Interviewer: The binder covers a patch of strands, loops and a short helix on a CENP-V/GFA domain-containing protein from Pseudomonadota.

The target sequence, possibly one domain of that protein, is: MADTGDLEGGCLCGAVRYRISGAMAPTGVAYCHCRTCRRSSGAPVMAWATFPAASVWLTRGVPAAHASSPKALRQFCPACGTQLFFAYTEGEPELDVSLGSLDDPTALVPAYHIWTSSRLPWFETADSLPRHADDGPDWSPYRTDP

The starting design, a 75-residue minibinder, is: NKAKEKQKEIEKFFKENEEEFKKAKDPSYYERFKGFKRTFNNVSEKYKDDPEILYLYLKLIYRSLKALLELVKSQ

Structure prediction before any mutation:
Amino acid sequence: MADTGDLEGGCLCGAVRYRISGAMAPTGVAYCHCRTCRRSSGAPVMAWATFPAASVWLTRGVPAAHASSPKALRQFCPACGTQLFFAYTEGEPELDVSLGSLDDPTALVPAYHIWTSSRLPWFETADSLPRHADDGPDWSPYRTDP
Amino acid sequence: NKAKEKQKEIEKFFKENEEEFKKAKDPSYYERFKGFKRTFNNVSEKYKDDPEILYLYLKLIYRSLKALLELVKSQ
Repeated sequence: MADTGDLEGGCLCGAVRYRISGAMAPTGVAYCHCRTCRRSSGAPVMAWATFPAASVWLTRGVPAAHASSPKALRQFCPACGTQLFFAYTEGEPELDVSLGSLDDPTALVPAYHIWTSSRLPWFETADSLPRHADDGPDWSPYRTDP
Repeated sequence: NKAKEKQKEIEKFFKENEEEFKKAKDPSYYERFKGFKRTFNNVSEKYKDDPEILYLYLKLIYRSLKALLELVKSQ
């Protein structure tokens, strides 16, 4: 019985499952309004938690991948379509995990919005979080503490 | 072929570092290592006919493995 405080999640149909080390805090949690997030999910916005890539591993199945740019992959369940991960293939080894795919996302609270230049005008959230027209701040409250 | 070169690089990584992961103080490191190895094998088969996607996926796998090894060594 290894209850390490790890997070778990997966797709709708259960074919793909993952685990996130509880010892690793996210480096950022954000709403993304970009067009690619809307088209890939079918939702007006996605919410992502960014983790060190080494802290996230698959425990069942393998997602399909789509190269949304020469340096970026979006990963999703090939059976049910659930969007699971986003990553750049270069730079800091980080992995975005969709909040909606976590078994319990309630502790991972978004701290800002990115790509609000693409926000649908009929969709707003009732918060005062920072809004960034593009890909967000050089820093994050998750990233700069101690 | 870039994908084949990256596959050989990752296979060498697994061979050279498996004992380091096995002896790690926290047994979860070896479970994560094995998880990445399973992912590597499955991705290599699934995308064998799409070397551009395969290469990108292998780059993600490899950088995750390197970062994981750094964590093991910091134990």

How do they meet?

Designer: The binder's second helix lies along target Trp57, Leu58 and Val62, while its third reaches target Ala53, Leu73 and the loop from Thr89 to Pro93. All structures and binding effects here are predictions, and none is measured. Each step is compared with the baseline, the best design so far.

Interviewer: Is the binder predicted to bind the target better with R63H?

Designer: No, far worse. Binder Arg63 hydrogen-bonds to the backbone of target Tyr88, Glu92 and Glu94 and rests against Thr89 and Pro93. Histidine may be too short and rigid to follow that loop, but the variant cannot be placed reliably, so its contacts are unknown.

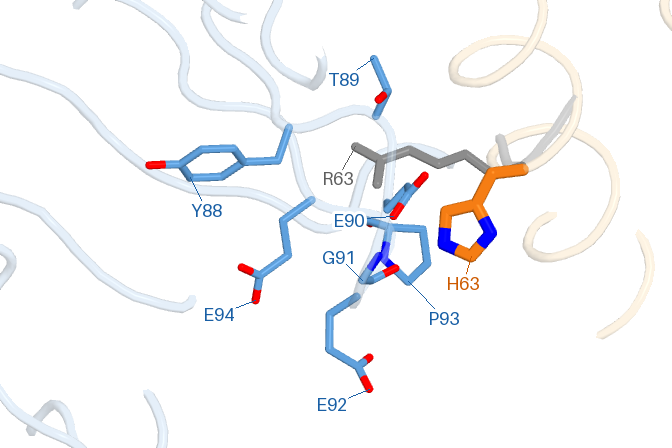
R63H overlaid on the earlier pose, with the old side chain gray, the new one orange and target Tyr88 through Glu94 blue. Each close-up shows one of several predicted models, with close polar atoms joined by dashes; the text counts only contacts that most of the models share.

Interviewer: Might a variant with L60S and S64I be expected to bind more poorly?

Designer: Yes, far poorer binding is expected. In the baseline's third helix, Leu60 sits against target Leu73, Ala87 and Thr89, and Ser64 against target Ala53. The variant has no dependable placement. Lost hydrophobic contact or crowding by isoleucine could be responsible, and this step cannot separate them.

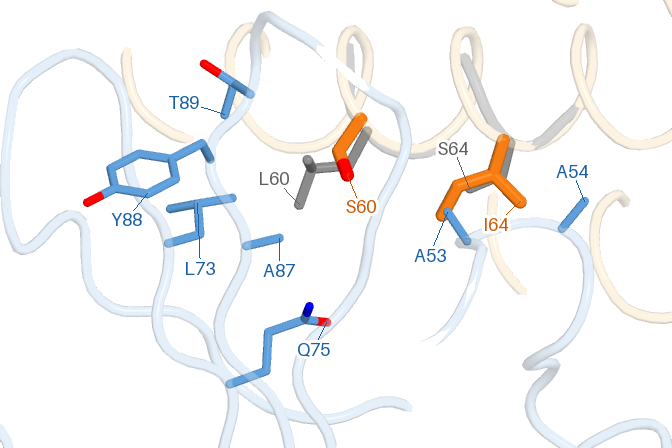
L60S and S64I overlaid on the earlier pose, near target Ala53, Leu73, Ala87 and Thr89.

Interviewer: Would you expect R63M to destabilise the complex?

Designer: No, the complex is predicted to be greatly stabilised, and this becomes the baseline. Methionine gives up arginine's hydrogen bonds and lies against target Thr89, Glu90 and Pro93, while binder Leu60 loses touch with target Leu73 and Thr89. A flexible, nonpolar chain plausibly suits the loop, though the contacts alone don't explain so large a gain.

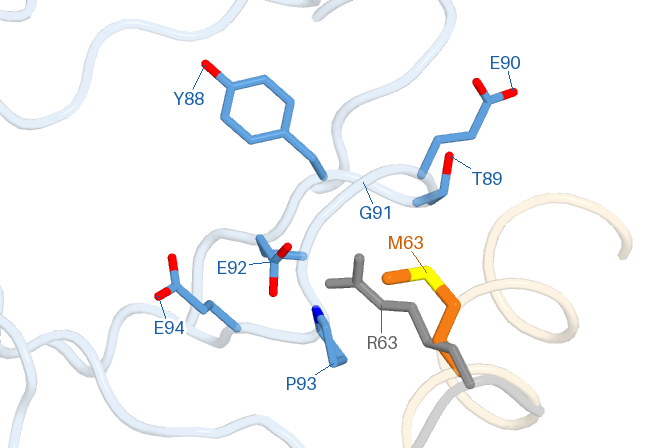
R63M beside target Thr89, Glu90 and Pro93.

Interviewer: If F36Q and Y47F went into the binder, would the complex be more or less stable?

Designer: Much less stable, by prediction. Both sit in the second helix. Binder Phe36 leans on target Trp57, whereas glutamine only grazes Val56. Binder Tyr47 hydrogen-bonds to the backbone of target Ala65, whereas phenylalanine, lacking the hydroxyl, rests on Ala64. Either loss could matter on this evidence.

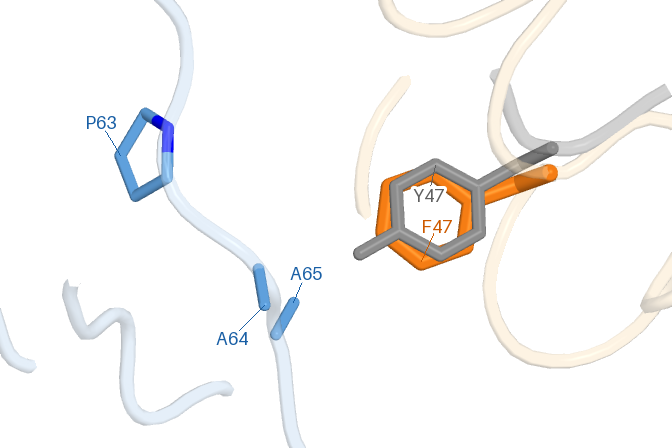
Y47F near target Pro63, Ala64 and Ala65.

Interviewer: Does K59Q disrupt the modelled association with the target?

Designer: Yes, it is predicted to be severely disrupted. Lys59, in the binder's third helix, touches target Thr89 and forms a salt bridge with Glu90. Glutamine keeps the Thr89 contact and adds a hydrogen bond there, but that apparently cannot replace the charge pairing.

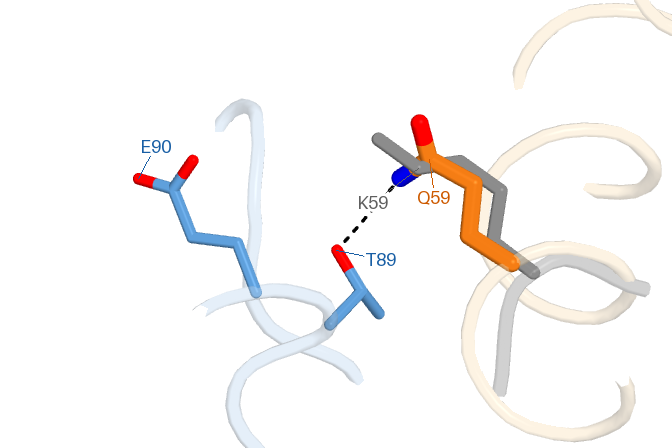
K59Q beside target Thr89 and Glu90.

Interviewer: How would binding shift if the binder took on Y47R?

Designer: It would be expected to weaken. The hydrogen bond from binder position 47 moves from the backbone of target Ala65 to that of Pro63. An aromatic ring may fit this stretch better than a flexible, charged chain.

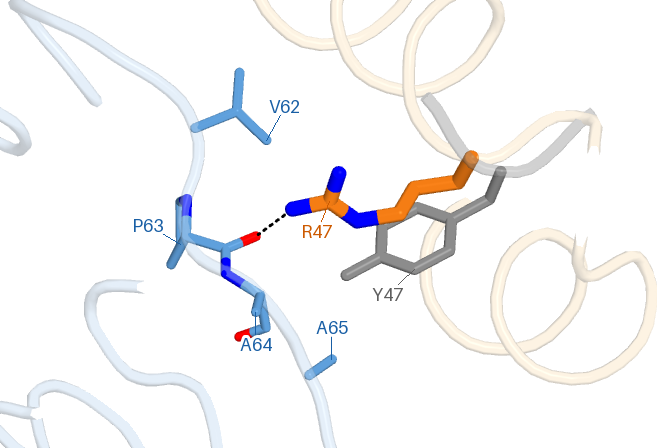
Y47R alongside target Val62 through Ala65.

Interviewer: Does predicted binding improve with T39W?

Designer: No, it gets worse. Like the threonine it replaces in the second helix, tryptophan contacts target Leu58, but binder Phe36 loses its contact with target Trp57. The bulky ring may disturb the packing one helical turn away.

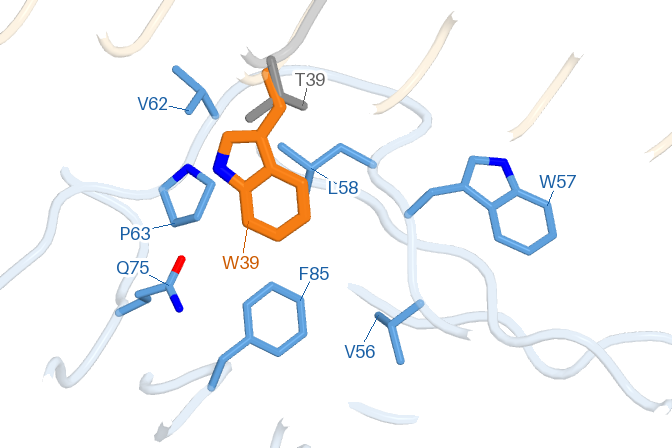
T39W near target Trp57, Leu58 and Val62.

Interviewer: Might the L60T variant be expected to bind more poorly?

Designer: Yes, much poorer binding is expected. Binder Leu60 touches target Ala87; threonine touches Thr89 instead, and binder Tyr57 loses its hydrogen bond to target Gln75. Together with the earlier serine variant, this suggests that a short, polar residue fills this site badly.

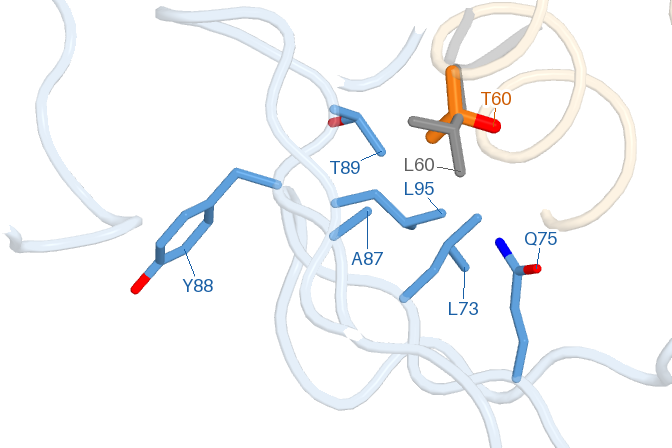
L60T among target Leu73, Gln75, Ala87 and Thr89.

Interviewer: Would you expect L71Y to destabilise the complex?

Designer: Yes, strong destabilisation is predicted. Leu71, late in the binder's third helix, only brushes target Ala54. Tyrosine makes fuller contact there, but binder Phe36 again parts from target Trp57. Extra bulk at this edge may shift how the whole binder sits.

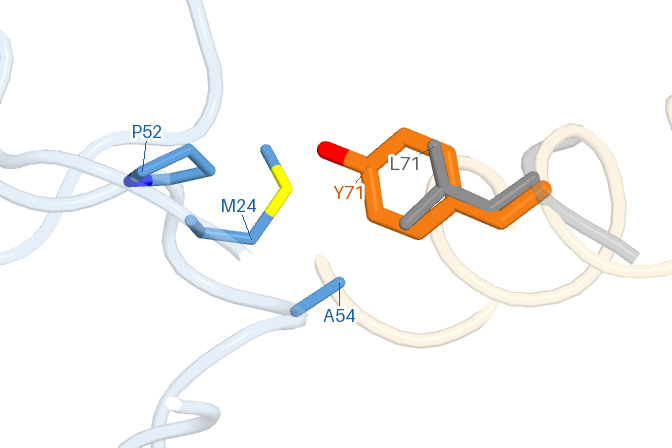
L71Y near target Met24, Pro52 and Ala54.

Interviewer: With S64A in the binder, would the complex be more or less stable?

Designer: About equally stable in the prediction, so the swap is not kept. Alanine meets target Ala53 as serine does, suggesting that the hydroxyl is dispensable. Binder Leu60 regains target Leu73 and Thr89 without evident benefit.

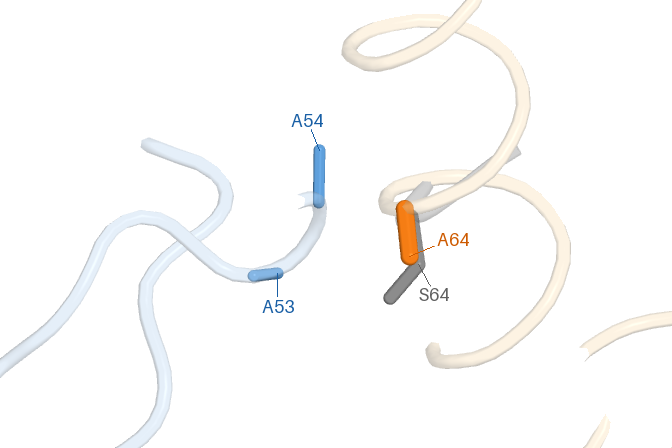
S64A beside target Ala53 and Ala54.

Interviewer: Do G35S and K46M together disrupt association?

Designer: No, they are predicted to promote it, and both join the baseline. In the binder's second helix, Gly35 hardly reaches target Trp57 and Leu58, whereas serine rests against Trp57 and hydrogen-bonds to the Leu58 backbone. Binder Lys46 skims target Val62, Ala64 and Pro78, whereas methionine settles onto the nonpolar Val62. Either swap, or both, could supply the gain.

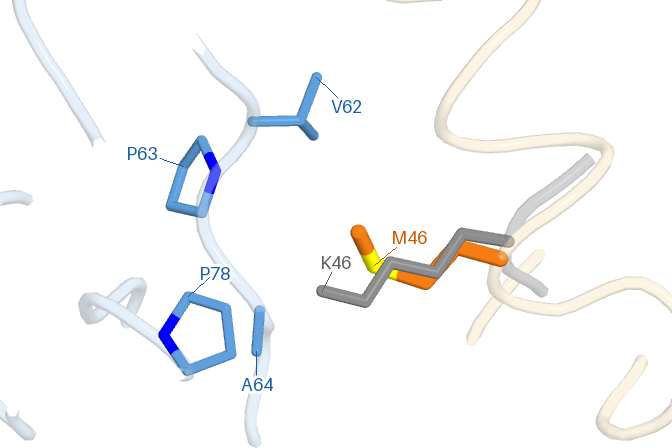
K46M near target Val62, Ala64 and Pro78.

Interviewer: How would binding shift with Y47F alone?

Designer: It is not expected to shift much, and binder Tyr47 stays. Phenylalanine again trades the hydrogen bond to target Ala65 for contact with Ala64. That points to F36Q as the likely cause of the earlier pair's decline, although the baseline has since changed.

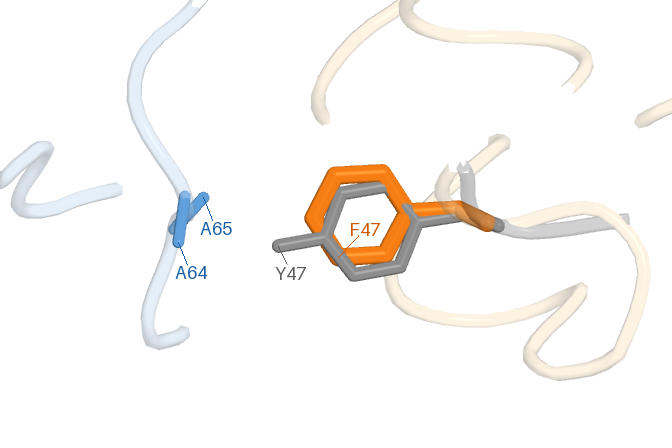
Y47F beside target Ala64 and Ala65.

Interviewer: Is the binder predicted to bind better with M63R?

Designer: No, about the same, so binder Met63 stays. Arginine hydrogen-bonds to the backbone of target Tyr88, Glu90, Gly91, Glu92 and Glu94 while still touching Thr89 and Pro93. Binder Leu60 regains target Leu73 and Thr89, and binder Ala67 loses target Pro93. Methionine's earlier advantage seems to depend on the rest of the binder, for reasons the contacts don't reveal.

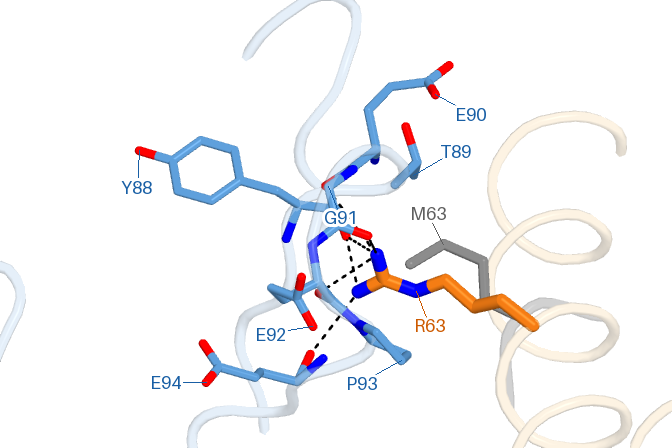
M63R alongside target Tyr88 through Glu94.

Interviewer: Might the N42I variant be expected to bind more poorly?

Designer: No, it is predicted to bind better, and it becomes the baseline. Both residues reach target Val62 from the second helix, but hydrophobic isoleucine is plausibly a better partner for valine than a polar amide is. Binder Thr39 now meets Val62 too, while binder Tyr57 loses its packing against target Gln75.

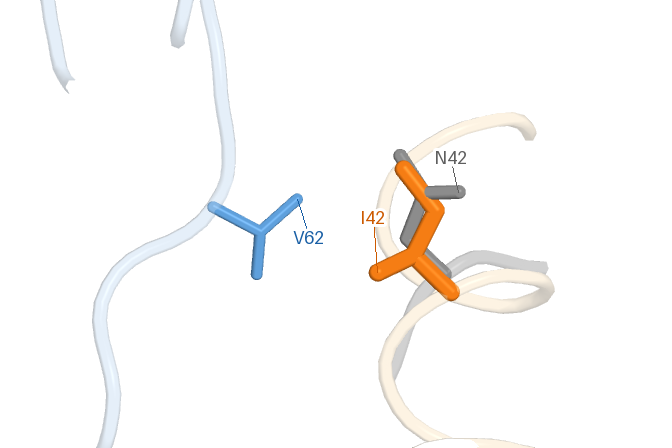
N42I beside target Val62.

Interviewer: Would you expect I42V with L71M to destabilise the complex?

Designer: No, predicted stability stays about the same, and neither is kept. Valine preserves the nonpolar contact with target Val62, and methionine, like leucine, only grazes target Ala54. Both swaps leave the local chemistry much as it is.

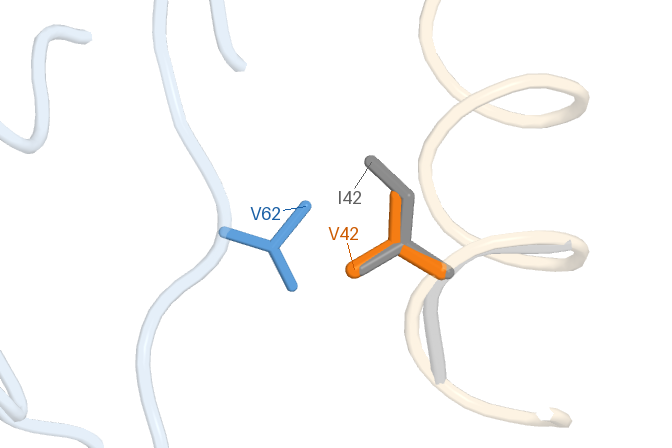
I42V beside target Val62.

Interviewer: If E31D went in, would the complex be more or less stable?

Designer: About equally stable, as computed, so the baseline stands. Glu31, in the binder's second helix, makes only glancing contact with target Trp57, and the shorter aspartate has no lasting contact with the target. There seems to be little to lose here.

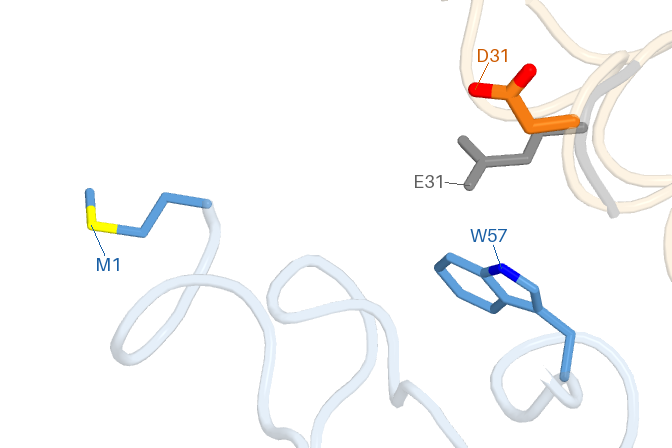
E31D with target Met1 and Trp57.

Interviewer: Which design comes out best overall?

Designer: The one carrying G35S, N42I, K46M and R63M. It is predicted to bind far better than the starting design, and its interface is modelled with confidence.

Its sequence is: NKAKEKQKEIEKFFKENEEEFKKAKDPSYYERFKSFKRTFNIVSEMYKDDPEILYLYLKLIYMSLKALLELVKSQ

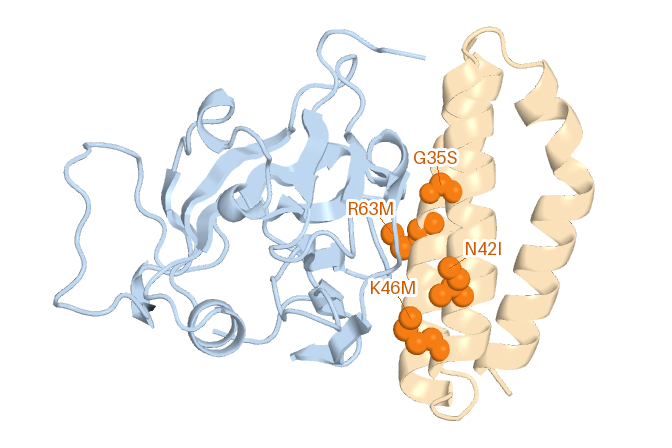
The final complex, with the target pale blue, the binder pale orange and the side chains that differ from the start as orange spheres.

Interviewer: What does this target want from a binder?

Designer: Along the binder's second helix, the predictions favor a branched hydrophobic residue at 42 against target Val62 and, as a pair, serine at 35 and methionine at 46. They prefer an aromatic ring to arginine at 47, with the hydroxyl optional. Binder Phe36 seems worth keeping, although it is not among the final design's steady contacts.

Along the third helix, they favor a positive charge at 59 for target Glu90, leucine at 60 by target Ala87, and a long, flexible chain at 63 against target Thr89 and Pro93. Methionine serves there, and arginine can match it in some backgrounds. Binder Arg32 and Tyr57 also hydrogen-bond to the target backbone, but no swap tests them.

The predictions argue against histidine at binder position 63, short polar residues at 60, neutral glutamine at 59, and bulky aromatics at 39 or 71, where a contact kept or gained locally comes with one lost elsewhere.